# Fitting a minibinder to a Fis-like protein

How can a small helical protein cover a long, oily surface while accommodating the polar side chains scattered along it? That is the problem posed by this site on a putative Fis-like DNA-binding protein from Gammaproteobacteria. Every structure and outcome here is computed, not measured.

Target sequence: MTPTRKKKKINSQKIGNNGAGHLSENVKTAMDRYFHDLDGQDPADLYQLIMTQIEVPLFESVLDYTEGNVSRAADMLGLNRGTLRNRLRKYKIG

Starting binder, 65 residues in three helices: SPVTEEEIEEAARRFREDAKEVIDQLIAEGGLRSRPEALEAALGELMENSPNFARLLELLRRAAQ

Each round edits the running best, initially the starting binder. Edits carry forward only when the variant ranks higher.

## Round 1: Phe15Tyr/Ala54Val

Q: Binder Phe15 lies against target Gln53 and Ile54, while binder Ala54 grazes target Tyr34. What does Phe15Tyr/Ala54Val do?

A: The variant ranks lower, with no reliable predicted placement. The added hydroxyl may be costly to bury, or branched valine may suit the helix poorly.

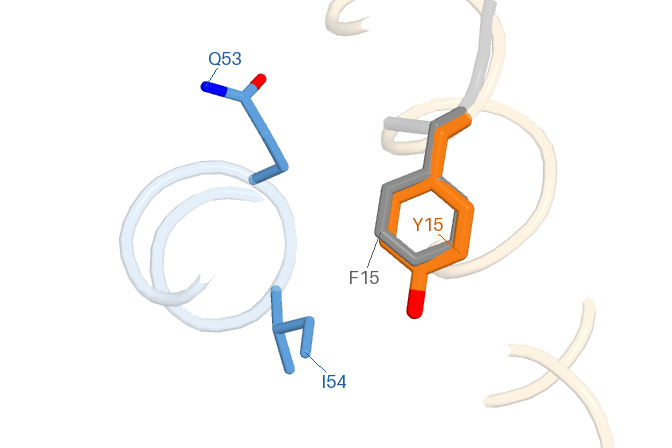
Phe15Tyr overlaid on the earlier pose, with the old side chain gray, the new one orange, and target Gln53 and Ile54 blue. In every panel, a dashed line is a polar contact in that particular model; the text goes by what most predictions agree on, which may be fewer bonds.

## Round 2: Glu17Ala/Glu58Asp

Q: Does Glu17Ala/Glu58Asp matter, given that neither glutamate steadily touches the target?

A: The rank hardly moves. Neither replacement makes steady contact either, which probably explains the tolerance, although binder Pro36 leaves target Ile10.

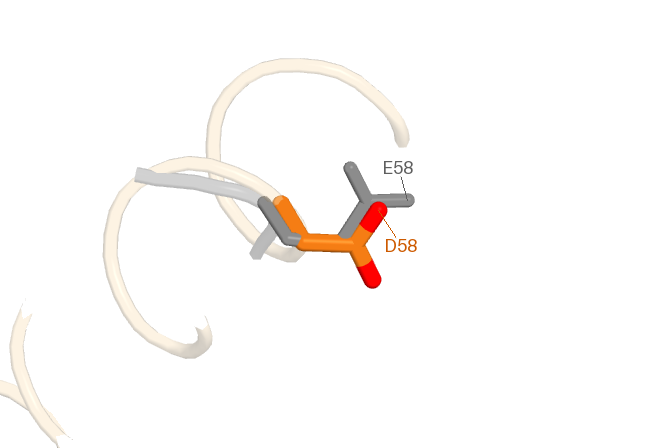
Glu58Asp, with no target residue near enough to draw.

## Round 3: Ile27Thr/Leu39Phe

Q: In helix 1, binder Ile27 meets target Ser61, Val62 and Tyr65. In helix 2, binder Leu39 meets target Leu58. How does Ile27Thr/Leu39Phe fare?

A: It ranks lower, and its position becomes uncertain. Threonine may cover the largely nonpolar patch poorly, or phenylalanine may crowd its neighbours.

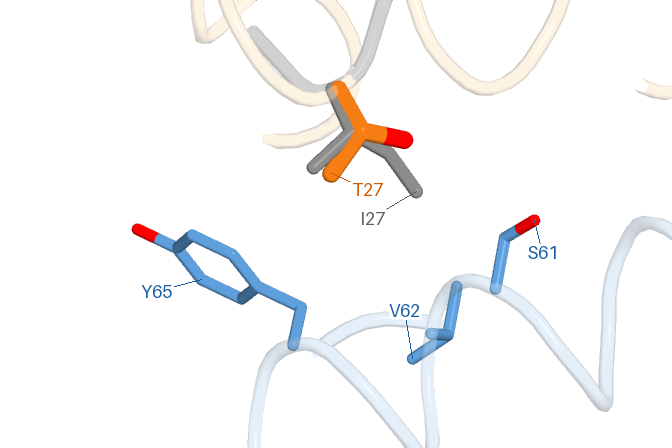
Ile27Thr on the earlier pose, beside target Ser61, Val62 and Tyr65.

## Round 4: Glu40Leu/Glu48Trp

Q: Binder Glu40 touches target His22 and hydrogen-bonds through its backbone to target Asn26, while binder Glu48 brushes target Arg33. What follows from Glu40Leu/Glu48Trp?

A: It ranks about level with the running best. In a shifted pose, the leucine meets target Gly19 and Leu23, and the tryptophan meets target Thr29. Losses elsewhere, including binder Lys20's hydrogen bond to target Ser61, may offset the new packing.

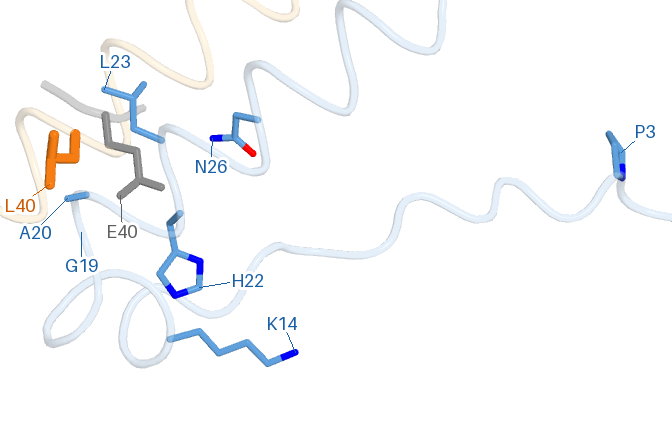
Glu40Leu with target Gly19, His22, Leu23 and Asn26.

## Round 5: Phe15Asp/Ile27Lys/Ala38Tyr

Q: Phe15Asp/Ile27Lys/Ala38Tyr replaces the side chains touching target Ile54 and Val62 and enlarges an alanine with no steady partner. What happens?

A: The design ranks lower and yields no dependable complex. Charged groups resist losing their water, so aspartate and lysine plausibly clash with these oily surroundings.

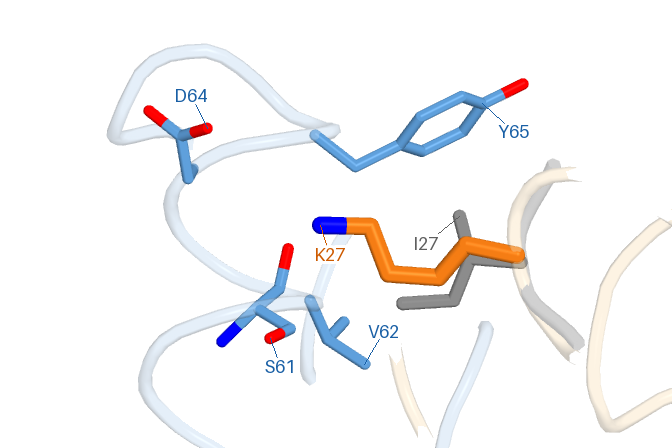
Ile27Lys on the earlier pose, near target Ser61, Val62, Asp64 and Tyr65.

## Round 6: Ala12Lys/Leu32Asp/Leu43Ile

Q: Binder Ala12 and Leu43 rest on target Gln53 and Leu23 respectively, and Leu32 in the binder's loop skims target Val62. Where does Ala12Lys/Leu32Asp/Leu43Ile rank?

A: Lower, with no clear docking position. Either new charge, or isoleucine's different branching, could disturb the fit.

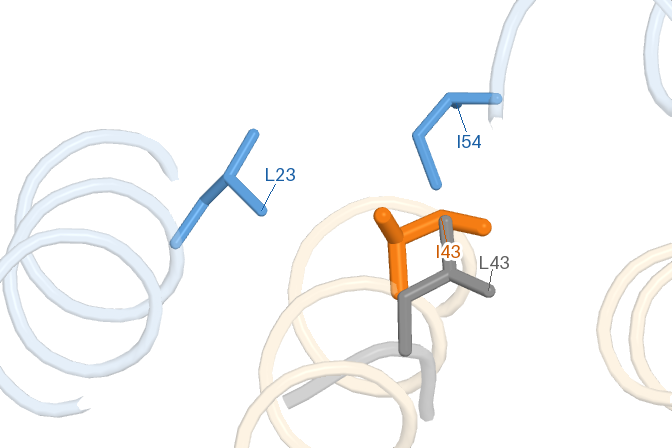
Leu43Ile with target Leu23 and Ile54.

## Round 7: Ala38Gly/Leu43Asp

Q: Binder Ala38 lacks a steady contact, whereas binder Leu43 touches target Leu23. What about Ala38Gly/Leu43Asp?

A: This pair ranks lower and leaves the pose unresolved. Glycine may loosen helix 2, and aspartate is probably a poor partner for leucine.

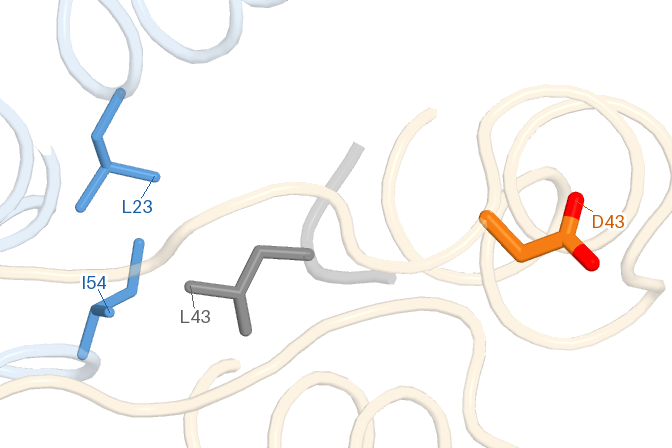
Leu43Asp on the earlier pose, beside target Leu23 and Ile54.

## Round 8: Ile23Trp/Ile27Glu

Q: Binder Ile23 sits against target Pro57 and Leu58, a helical turn from binder Ile27 on target Val62. How does Ile23Trp/Ile27Glu compare?

A: It ranks below the running best, without a trustworthy pose. Tryptophan's bulk or glutamate's charge may disrupt this hydrophobic ridge.

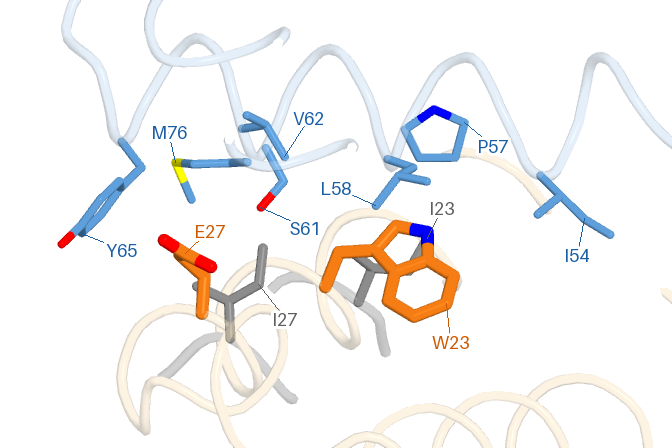
Ile23Trp/Ile27Glu facing target Pro57, Leu58, Val62 and Tyr65.

## Round 9: Asp24Gln/Glu40His

Q: Binder Asp24 hydrogen-bonds to target Ser61, and binder Glu40 contacts target His22 and Asn26. What does Asp24Gln/Glu40His do?

A: It ranks far higher and becomes the running best. The new histidine keeps the backbone bond to target Asn26, packs against target His22 and Asn26, and adds hydrogen bonds to the former's backbone and to the latter. The glutamine only grazes target Ser61. Histidine's ring, able to donate and accept hydrogen bonds, seems the likelier contributor, but neither edit is tested alone.

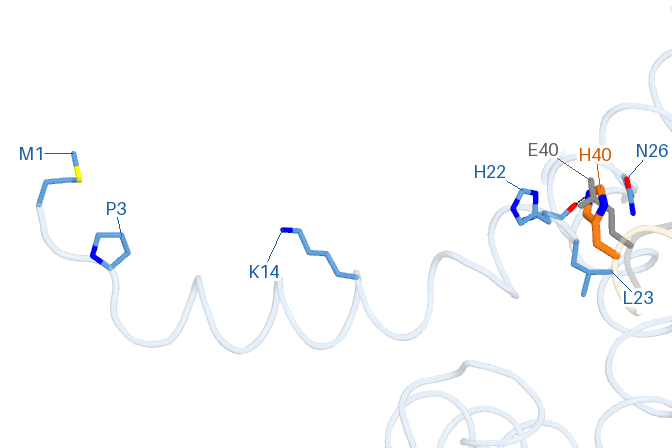
Glu40His with target His22, Leu23 and Asn26.

## Round 10: Phe15Arg/Leu60Lys

Q: Binder Phe15 touches target Gln53 and Ile54, while binder Leu60, in helix 3, nestles among target Leu46, Leu49 and Ile50. What comes of Phe15Arg/Leu60Lys?

A: A far lower rank, and no reliable placement. Both edits put charge against hydrocarbon, a likely penalty.

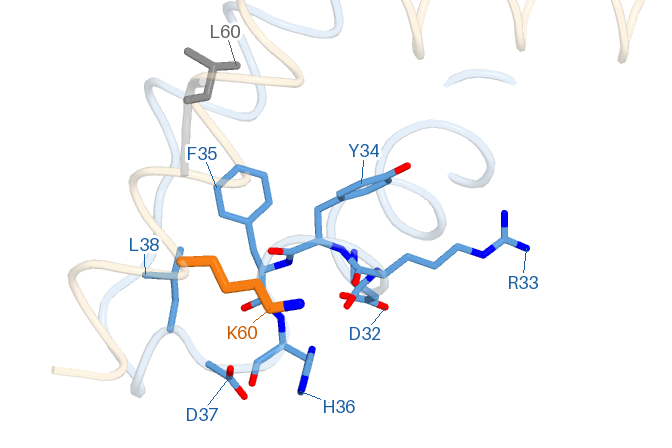
Leu60Lys on the earlier pose, with target residues Asp32 through Leu38.

## Round 11: Phe15Gln/Ile23Asn/His40Arg

Q: Binder Phe15 and Ile23 cover target Gln53, Ile54, Pro57 and Leu58, and binder His40 bonds to target His22 and Asn26. How does Phe15Gln/Ile23Asn/His40Arg fare?

A: It ranks far lower, its pose uncertain. The amides probably sacrifice hydrophobic packing, and arginine may not reproduce histidine's geometry.

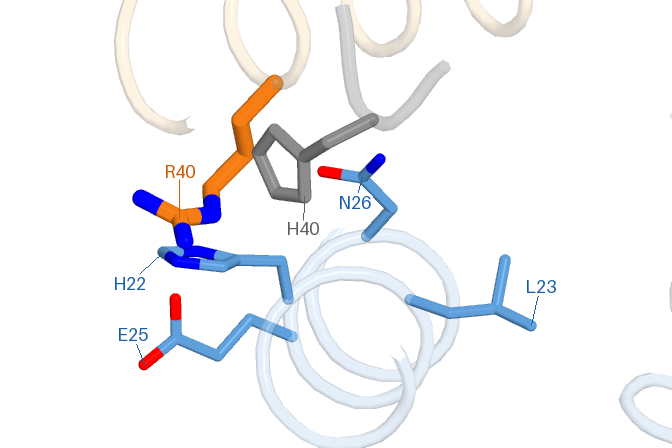
His40Arg on the earlier pose, near target His22, Glu25 and Asn26.

## Round 12: Ile27Val/Glu48Val/Leu60Ile

Q: Binder Glu48 now forms a salt bridge with target Arg33, while binder Ile27 and Leu60 occupy the patches around target Val62 and Leu49. What about Ile27Val/Glu48Val/Leu60Ile?

A: The variant ranks far lower and cannot be placed with confidence. Removing the salt bridge may hurt, or these patches may need particular shapes as well as oiliness.

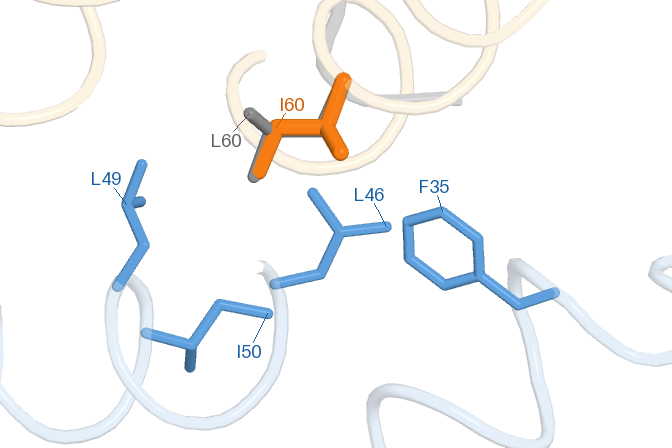
Leu60Ile on the earlier pose, among target Phe35, Leu46, Leu49 and Ile50.

## Round 13: Ile23Asn/Met47Trp/Ala54Leu

Q: Binder Ile23 meets target Pro57 and Leu58; binder Met47 meets target Asn26, Val27 and Ile54; binder Ala54 meets target Tyr34. Where does Ile23Asn/Met47Trp/Ala54Leu rank?

A: Far lower, with no settled arrangement. Asparagine may weaken helix 1's packing, while the larger residues may overfill the interface.

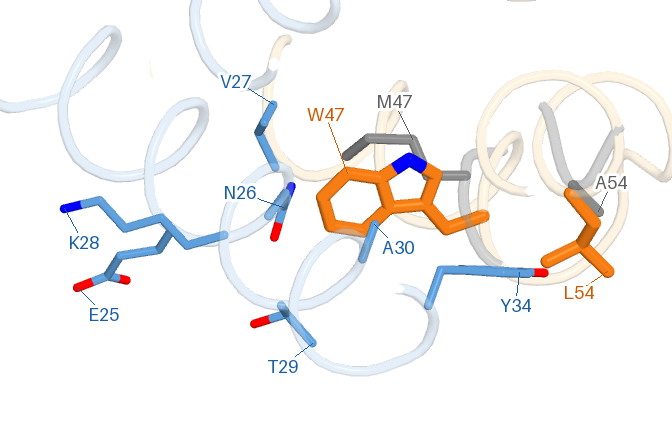
Met47Trp/Ala54Leu on the earlier pose, near target Asn26, Val27, Ala30 and Tyr34.

## Round 14: Phe53Tyr/Leu57Glu/Leu60Phe

Q: Binder Phe53, Leu57 and Leu60 surround target Ile50, with binder Leu57 also reaching target Ala30, Tyr34 and Phe35. What does Phe53Tyr/Leu57Glu/Leu60Phe do?

A: It ranks lower, and the binder shifts. The tyrosine retains target Ile50 and the new phenylalanine meets target Asp45, Leu46 and Leu49, but the glutamate has no steady partner. Losing leucine's packing against the aromatic rings is a plausible cause.

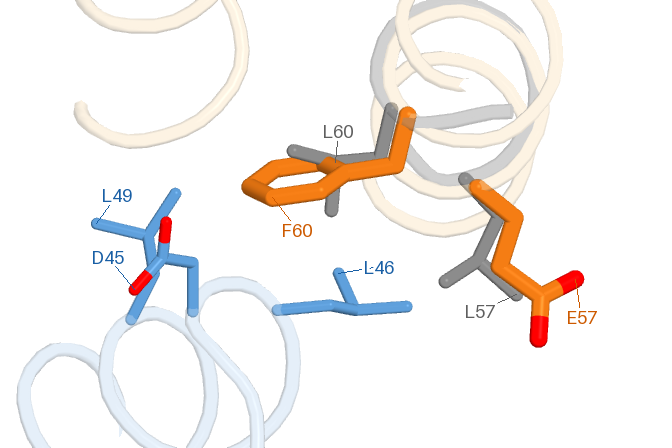
Leu57Glu/Leu60Phe near target Asp45, Leu46 and Leu49, with the old binder overlaid on the new pose.

## Round 15: Val22Ala/Ile27Met/His40Glu

Q: Binder Val22 has no steady target contact, binder Ile27 meets target Ser61, Val62 and Tyr65, and binder His40 bonds to target His22 and Asn26. How does Val22Ala/Ile27Met/His40Glu compare?

A: It ranks far lower, lacking a dependable pose. Flexible methionine may fit less snugly, histidine's bonds may be missed, or alanine may weaken the binder's own packing.

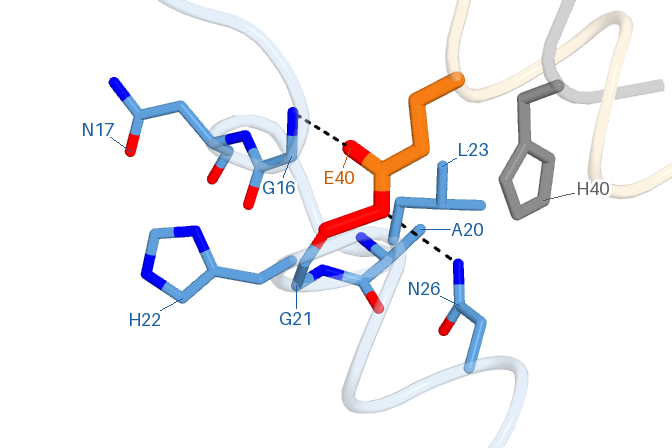
His40Glu with target His22, Leu23 and Asn26.

## Round 16: His40Glu/Ala42Val/Leu56Trp

Q: Binder His40 bonds to target His22 and Asn26, binder Ala42 has no steady partner, and binder Leu56 brushes target Gln53. What comes of His40Glu/Ala42Val/Leu56Trp?

A: It ranks higher and becomes the running best. In a shifted pose, the glutamate hydrogen-bonds to target Ser24, the valine meets target Ile54, and the tryptophan spreads over target Leu49, Ile50 and Gln53. Binder Arg35 gains a salt bridge to target Glu55 and a backbone hydrogen bond to target Leu77. These contacts together may outweigh the loss of histidine's bonds.

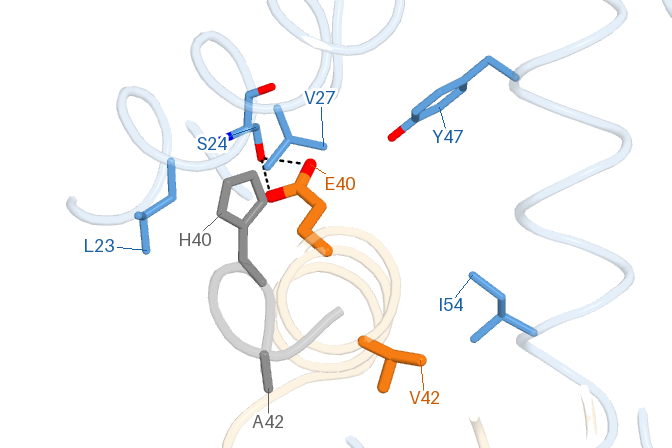
His40Glu/Ala42Val near target Ser24, Val27 and Ile54, with the old binder overlaid on the new pose.

## The resulting design

The overall best comes from round 16 and ranks far higher than the start, with a confidently predicted interface. It carries Asp24Gln/Ala42Val/Leu56Trp, position 40 having returned to glutamate.

Final sequence: SPVTEEEIEEAARRFREDAKEVIQQLIAEGGLRSRPEALEAVLGELMENSPNFARWLELLRRAAQ

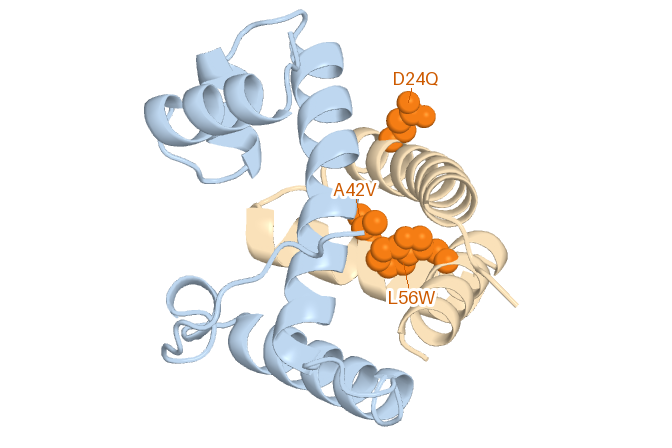
The whole final complex, target pale blue and binder pale orange, with side chains that differ from the start as orange spheres.

## What this target wants

The predictions favor hydrophobic contacts from all three binder helices, though the edits come in groups, so each position's preference is an inference. In helix 1, they favor keeping Phe15, Ile23 and Ile27 along the target helix from Gln53 to Tyr65. In helix 2, binder Leu39, Val42 and Leu43 gather around target Ile54, with binder Met47 on target Ala30 and Met31. In helix 3, aromatic Phe53 and Trp56 cover target Ile50, while binder Leu57 meets target Tyr34 and Phe35.

Polar contacts appear to depend on the pose. Binder position 40 can hydrogen-bond as histidine or glutamate, and binder Arg35 pairs with target Glu55 in the final arrangement.

The predictions argue against charged or polar replacements at binder positions 15, 23, 27, 43, 57 and 60. Even conservative swaps at 27, 43 and 60 appear only in lower-ranking variants, so preserving shape as well as hydrophobicity looks the safer course.